Tuning a nanobody against a Nudix hydrolase domain-containing protein

The target is a Nudix hydrolase domain-containing protein from the Parcubacteria group, possibly just one domain of it.

Target sequence: MENKVSAATFIIIRPDRTILMQKRDDGRGKKIPYPNKWCFPGGAKEDYDKNYVDCVIREAMEEYDLKLKKEDCRLIHVYSHDYTENDHVFLCQIDENQEPMIREGAGMEWMKINKIKKLGPGLAWVQNEIISELEKNLK

Starting nanobody, numbered sequentially along the chain: QVQLVESGGGLVQAGGSLRLSCAASGITDDILAMAWYRQDPGKQRALVARIIVPSSIKYDDSVKGRFTISRDNAKNTVHLQMNSLKPEDTAVYYCNARLFDSIEDYWGQGTQVTVSS

Modelled complex:
């Protein structure tokens, strides 16, 4: 009950205000949390990461082949849930020339915030807190 | 200034092996990733293998099972062990590095690999 991991979540947004969403796979015969649910990208903070924004930089490259500038990533929220603690949520802007390449999950989709809000029970974790903070940062 | 120096290229018969090495110097921040790319004439450089700290590895499908990337963290050196070489592996191979604090790619001068029938 106390082996929670530190993590970072990174919300990747393009100039057209679409946001990258990842769909979790079904576990392929193994039980996983939140199968077939949509989530924001993220990952566990590792010892190699000097800070949470370095975690974001590493995970974005590892999972999506995306290059992020630290100055384009702004911390918008910190919270704990399920099996994570101090999940640092960053809003990260990228230019429209980068096309992500997914390595995990069942797929990905660029969505506007209104579509994300309508996913409801299709979202992994309690994402409503993140969505509220995200809306404040989008104006 | 960051410098990457490749070595280990050359001419080899099909089925043979080569080991490429790349040493990085002038590093003033932590390395995020090191990689090997190849370039065919008139084409853009293509990823062959990449290692992201501490140990995340990606290979192009055409080299999986034949090539192995490894990194010596103490020496800021990356290696590419190239086994079961085929004539289509002939290309100029470039070392690449990425740092945490920059989106710039750093490149070596390239080393020619030629695989004869």
């Amino acid at each position: 009950m106390e082996n929670k991991v530190s993590a970072a979540t990174f919300i990747i947004i393009r100039p057209d205000r679409t946001i990258l969403m990842q769909k979790r796979d079904d576990g392929r015969g193994k039980k996983i949390p939140y199968p077939n649910k949509w989530c924001f990208p993220g990952g566990a903070k590792e010892d190699y990461d000097k800070n949470y924004v370095d975690c974001v930089i590493r995970e974005a490259m590892e999972e999506y082949d995306l290059k992020l500038k630290k100055e384009d990533c702004r911390l918008i929220h910190v919270y704990s849930h399920d099996y994570t603690e101090n999940d640092h949520v960053f809003l990260c802007q990228i230019d429209e020339n980068q096309e992500p390449m997914i390595r995990e999950g069942a797929g990905m989709e660029w969505m506007k915030i209104n579509k994300i809000k309508k996913l409801g029970p299709g979202l992994a974790w309690v994402q409503n807190e993140i969505i509220s903070e995200l809306e404040k940062n989008l104006k | 200034q960051v410098q990457l120096v490749e070595s280990g290229g050359g001419l080899v018969q099909a089925g043979g092996s080569l080991r490429l090495s790349c040493a990085a110097s002038g590093i003033t921040d932590d390395i995020l990733a090191m990689a090997w790319y190849r370039q065919d004439p008139g084409k853009q450089r293509a990823l062959v293998a990449r290692i992201i700290v501490p140990s995340s590895i990606k290979y192009d499908d055409s080299v999986k099972g034949r090539f192995t990337i490894s990194r010596d963290n103490a020496k800021n050196t990356v290696h590419l062990q190239m086994n079961s070489l085929k004539p289509e592996d002939t290309a100029v191979y470039y070392c690449n590095a990425r740092l945490f604090d920059s989106i710039e790619d750093y490149w070596g001068q390239g080393t020619q690999v030629t695989v004869s029938s």

Every structure and binding outcome here comes from computation, and none has been measured.

1. Problem: In the starting design, our first reference, the binder's Arg98 in CDR3 lies against the target's Met61 and Lys67, close to the lysine's positive charge. Is the R98F variant predicted to hold onto the target as well as before? Solution: Yes, and even better. Phe98 keeps both contacts, and the binder's Leu32 now reaches the target's Ile57, though Val53 leaves the target's Tyr48. A neutral ring probably suits methionine and the carbon stem of lysine while removing a repulsion. R98F becomes the reference.

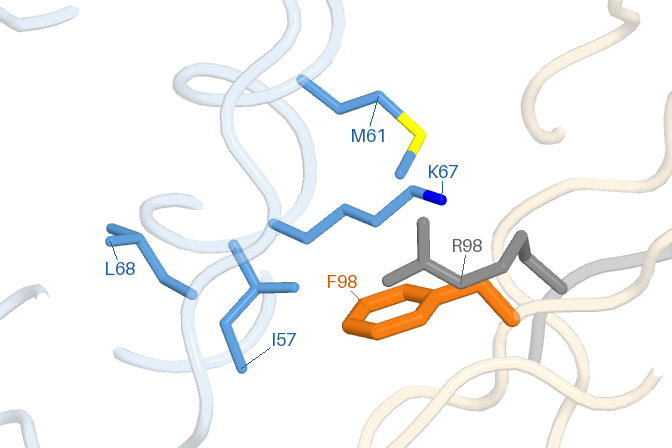
R98F near the target's Ile57, Met61, Lys67 and Leu68, with the old side chain gray, the new one orange and target residues blue. Dashes in these pictures mark polar contacts in a single prediction; only those that persist from model to model count as bonds in the text.

2. Problem: The binder's Leu32, in CDR1, nestles against Ile57, Arg58 and Met61 on a target helix. Is L32I predicted to be beneficial, detrimental or neutral? Solution: Detrimental, by a wide margin. The model no longer places the binder reliably, so there are no new contacts to read. Isoleucine is as hydrophobic as leucine but branches closer to the backbone, which suggests that shape matters here. Leu32 stays.

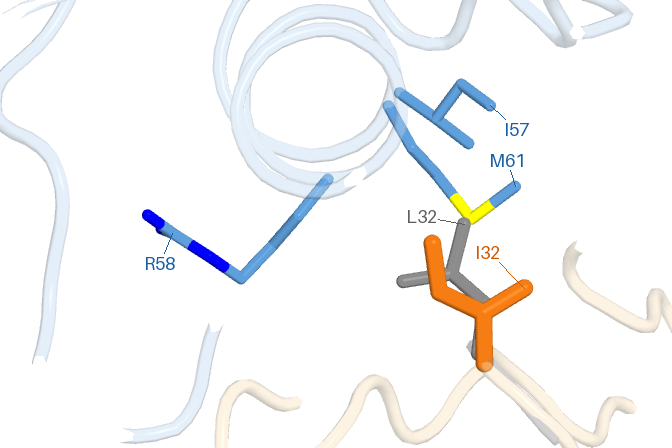
L32I beside the target's Ile57, Arg58 and Met61.

3. Problem: The binder's Arg50, in CDR2, rests on the target's Met61 and forms a salt bridge with Asp65, while sitting near the like-charged Lys67. Is R50N a stronger or weaker predicted binder than the reference? Solution: Much weaker, and no trustworthy binding arrangement emerges. Asparagine is short and uncharged, so it presumably can neither cover the methionine nor replace the salt bridge. The reference keeps Arg50.

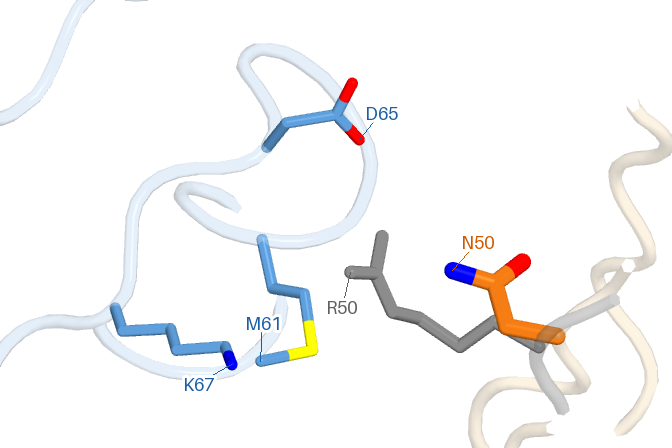
R50N with the target's Met61, Asp65 and Lys67.

4. Problem: Ser102, in the binder's CDR3, only grazes the target's Lys69. Does the S102L variant hold on as well as the reference in the prediction? Solution: No, it holds on less well. Leu102 finds no consistent partner, and the binder's Asp105 no longer lies snugly against the target's Lys67. A greasy side chain with nothing to bury itself against may be a liability, though the contacts do not settle the cause. The change is dropped.

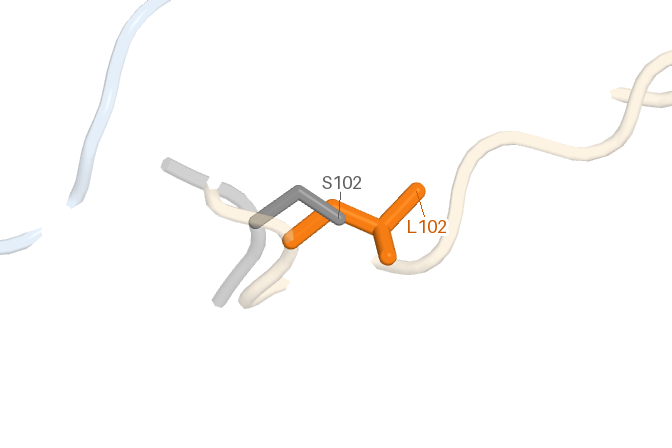
S102L, with no target residue near enough to be drawn.

5. Problem: S102D puts a negative charge on the same binder position, where serine brushes the target's Lys69. Which label fits the prediction: beneficial, detrimental or neutral? Solution: Neutral. Asp102 also just skims the lysine and forms no salt bridge, while the binder's Ala33 slips off the target's Met61. The position seems too peripheral for the charge to pay off, and Ser102 remains.

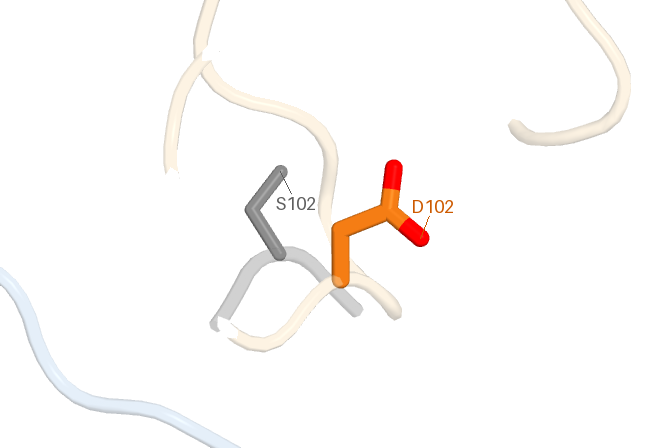
S102D, with no target residue within drawing range.

6. Problem: The binder's Phe98 leans on the target's Met61 and Lys67, and F98N trades its ring for a smaller, polar amide. Is the variant expected to bind more strongly or more weakly? Solution: Neither, it is about on par with the reference. Asn98 still meets Met61 but loses Lys67. This hints that R98F helps more by removing a positive charge than by adding a ring. Phe98 is retained.

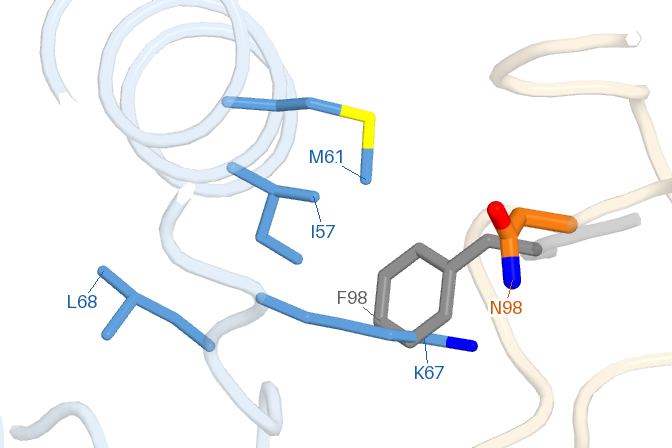
F98N among the target's Ile57, Met61, Lys67 and Leu68.

7. Problem: Asp30, in the binder's CDR1, makes a salt bridge with Lys50 on a target loop. Is the D30N variant predicted to hold on as well as before? Solution: Yes, just as well, although Asn30 has no lasting contact with the target. Salt bridges exposed to water often contribute little, and this may be such a case. With nothing gained, the reference keeps Asp30.

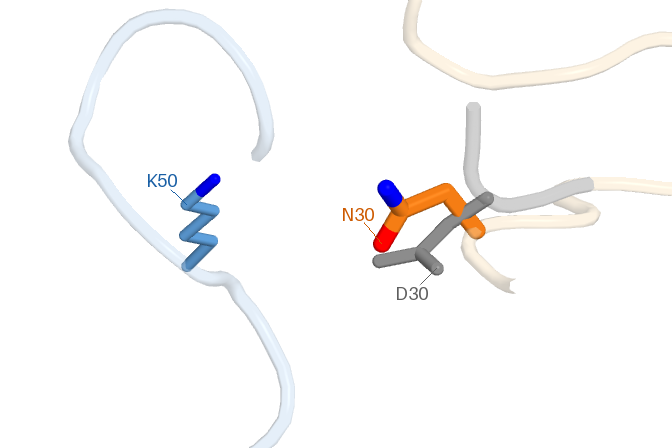
D30N and the target's Lys50.

8. Problem: Asp105, in the binder's CDR3, sits against the target's Lys67 and pairs with its charge. Choose a label for the predicted effect of D105E: beneficial, detrimental or neutral. Solution: Detrimental. Glu105 preserves both the packing and the salt bridge, but the binder's Leu32 loses the target's Ile57, and Ala33 loses Met61. The longer side chain may reach the lysine only by nudging CDR1 away from the helix. Asp105 stays.

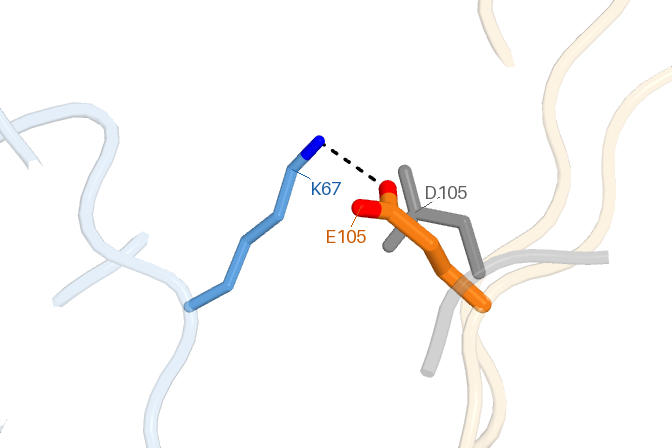
D105E next to the target's Lys67.

9. Problem: The binder's Ile103, in CDR3, meets the target's Lys69 through a backbone hydrogen bond. Is I103W a stronger or weaker binder than the reference in the model? Solution: Weaker. Trp103 spreads over the target's Lys67, Leu68 and Lys69 and hydrogen bonds to the Leu68 backbone. Meanwhile, the binder's Leu32 and Ala33 part from Ile57 and Met61, respectively. The bulky ring seems to gain the target loop at the expense of the helix, and it is not carried forward.

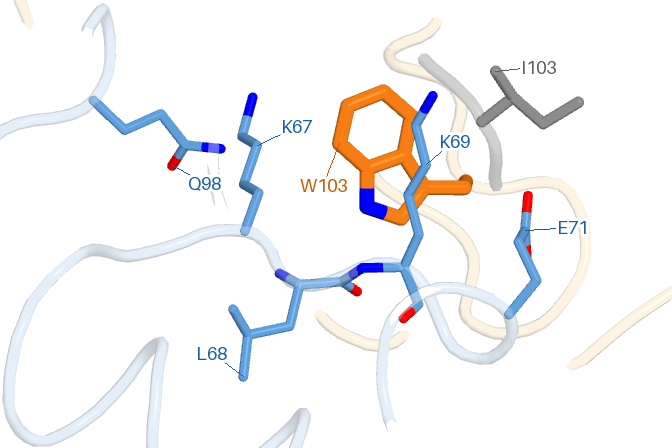
I103W alongside the target's Lys67, Leu68 and Lys69.

10. Problem: S102T/I103T changes two neighbors in the binder's CDR3: Ser102, which skims the target's Lys69, and Ile103, with its backbone hydrogen bond to that lysine. Is this variant predicted to hold on as well as before? Solution: Yes, and better still. Thr102 has no stable contact, but Thr103 settles against the target's Ile57, Lys69 and Lys70 and hydrogen bonds to the Lys70 backbone. The binder's Phe100 gains a backbone hydrogen bond to Lys70, and Glu104 a salt bridge with Lys69. CDR3 appears to seat more closely, though this design alone cannot divide the credit. Both changes enter the reference.

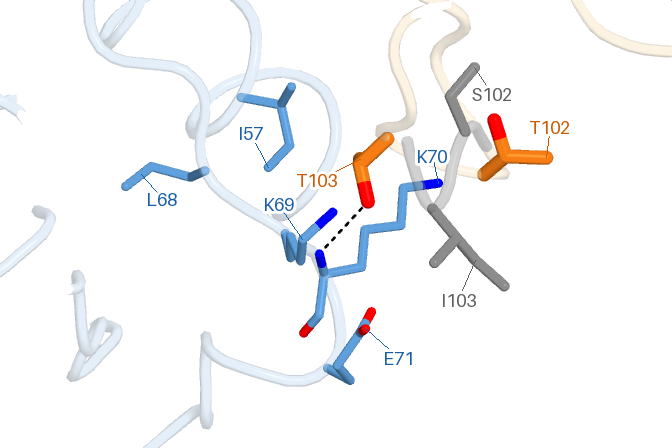
S102T/I103T near the target's Ile57, Lys69 and Lys70, with the old binder superimposed on the new pose.

11. Problem: R50A trims the binder's Arg50, which covers the target's Met61 and pairs with Asp65 close to Lys67, down to a methyl group. Is the predicted effect beneficial, detrimental or neutral? Solution: Detrimental. Ala50 makes no dependable contact, the binder's Leu32 and Ala33 both leave Met61, and its Lys58 stops resting on Asp65. A new hydrogen bond from the binder's Asn96 to Lys67 does not make up for this. As with R50N, arginine's reach and charge seem to be missed, so Arg50 stays.

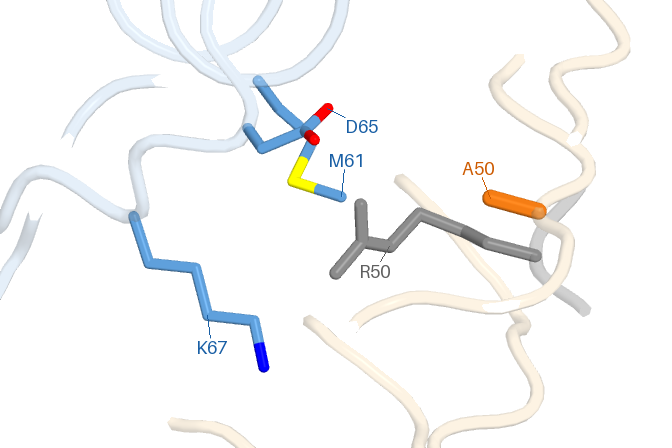
R50A facing the target's Met61, Asp65 and Lys67.

12. Problem: The binder's Thr103 touches the target's Ile57, Lys69 and Lys70 and hydrogen bonds to the Lys70 backbone. T103I restores isoleucine while leaving Thr102 in place. Is predicted binding stronger or weaker? Solution: Far weaker. Ile103 touches only Lys69, and the hydrogen bonds from the binder's Phe100 to Lys70 and from framework Tyr37 to Lys67 disappear. This isolates Thr103 as essential to the paired change, probably because it is compact and offers a hydroxyl. The reference keeps it.

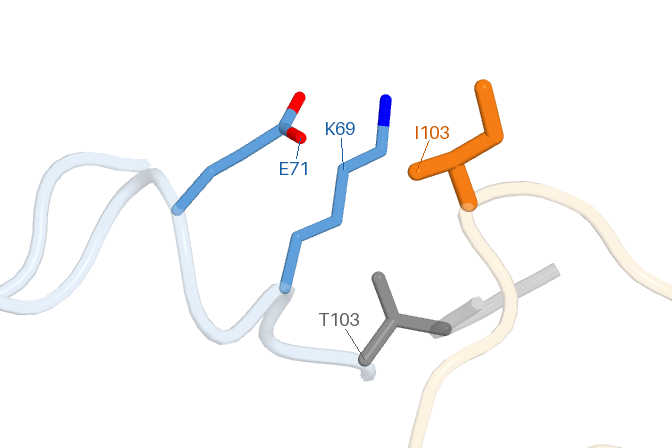
T103I near the target's Lys69 and Glu71, with the old binder overlaid on the new pose.

13. Problem: D105H replaces the binder's Asp105, the salt-bridge partner lying against the target's Lys67, with histidine. Is the variant expected to hold on as well as the reference? Solution: No, it holds on far less well, and the model cannot dock it convincingly. Histidine is bulkier and lacks the negative charge. Taken with D105E, this suggests the site needs both an acid and a short reach. Asp105 remains.

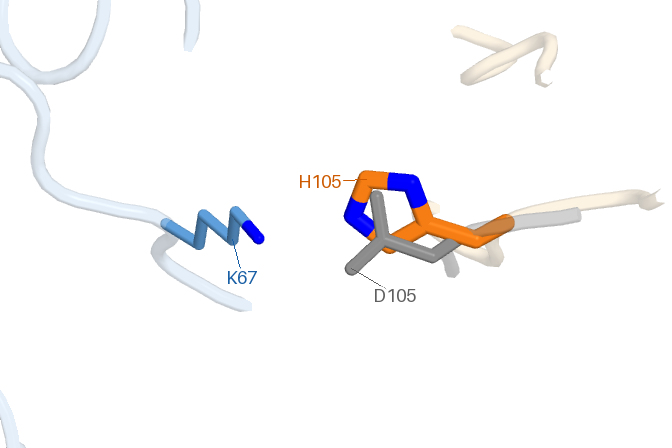
D105H beside the target's Lys67.

14. Problem: L32I returns, now on the reference carrying Thr102 and Thr103, where the binder's Leu32 still contacts the target's Ile57, Arg58 and Met61. Is it predicted to be beneficial, detrimental or neutral here? Solution: Detrimental, though less severely than before. Ile32 keeps Ile57 and Arg58 but misses Met61, supporting the idea that leucine's shape fits this helix better. Leu32 is kept.

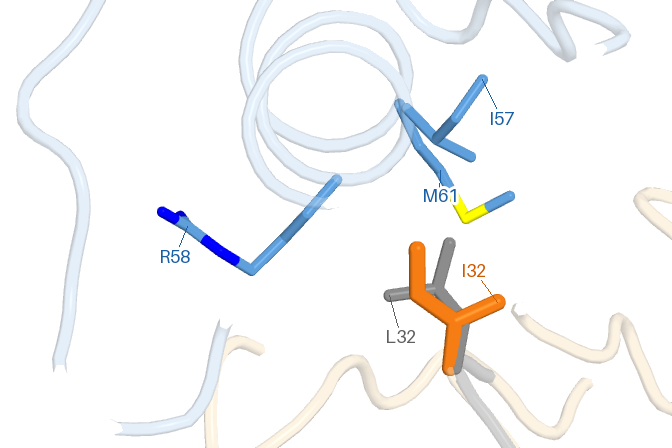
L32I in the Thr102 and Thr103 background, with the target's Ile57, Arg58 and Met61.

15. Problem: Pro54, in the binder's CDR2, rests against the target's Tyr48. Is P54T a stronger or weaker predicted binder than the reference? Solution: Stronger. Thr54 keeps the tyrosine contact and adds a hydrogen bond to the target's Glu62, while the binder's Val53 regains Tyr48. Threonine likely works because it offers a carbon surface to the ring and can donate a hydrogen bond, which proline cannot. P54T joins the reference.

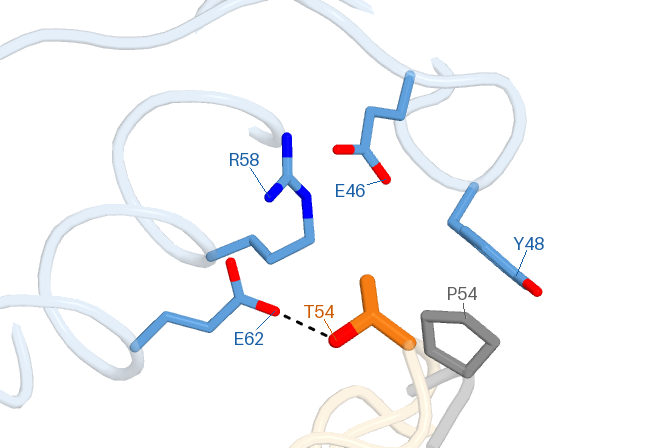
P54T with the target's Tyr48, Arg58 and Glu62.

16. Problem: F98S shrinks the binder's Phe98, which lies on the target's Met61 and Lys67, to a serine. Is the variant predicted to hold on as well as before? Solution: No, it is much worse. Ser98 hardly reaches either residue. The binder's Leu32 loses Ile57, Ala33 loses Met61, and Tyr37 loses its hydrogen bond to Lys67. Asparagine is tolerated in design 6, so serine may simply be too small, although the reference has also changed since then. Phe98 stays.

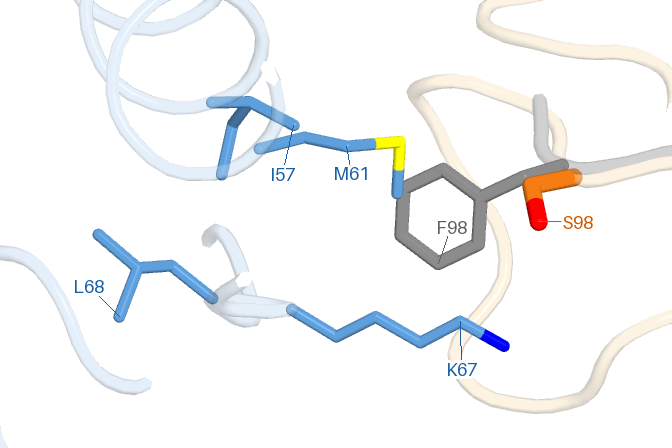
F98S among the target's Ile57, Met61, Lys67 and Leu68.

The best design overall is design 15, which carries P54T/R98F/S102T/I103T. It is predicted to bind far better than the starting nanobody, and its interface is modelled with confidence.

Final sequence: QVQLVESGGGLVQAGGSLRLSCAASGITDDILAMAWYRQDPGKQRALVARIIVTSSIKYDDSVKGRFTISRDNAKNTVHLQMNSLKPEDTAVYYCNAFLFDTTEDYWGQGTQVTVSS

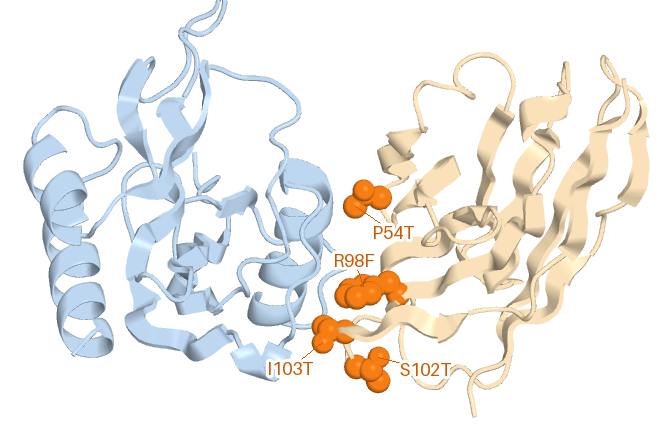
The final complex, with the target pale blue, the binder pale orange and the side chains that differ from the start as orange spheres.

So what does this target want? The predictions favor close coverage of the helix bearing its Ile57, Arg58 and Met61. On the binder, that means leucine at 32, with Ala33 beside it, and an uncharged side chain at 98 large enough to reach Met61, with phenylalanine the best-supported choice. They also favor two charged anchors: the long Arg50 for the target's Asp65, and the short Asp105 for its Lys67.

On either side, the predictions favor small hydrogen bond donors: the binder's Thr54 by the target's Tyr48 and Glu62, and Thr103 against the Lys70 backbone. The binder's Asp30 can give up its charge, and position 102 accepts small polar residues, with no separate benefit shown for threonine.

The changes to avoid, by these predictions, are isoleucine at 32, short side chains at 50, arginine or serine at 98, leucine at 102, larger hydrophobic residues at 103, and glutamate or histidine at 105. New contacts elsewhere seem a poor trade when they cost the binder its fit against the target's Ile57 and Met61.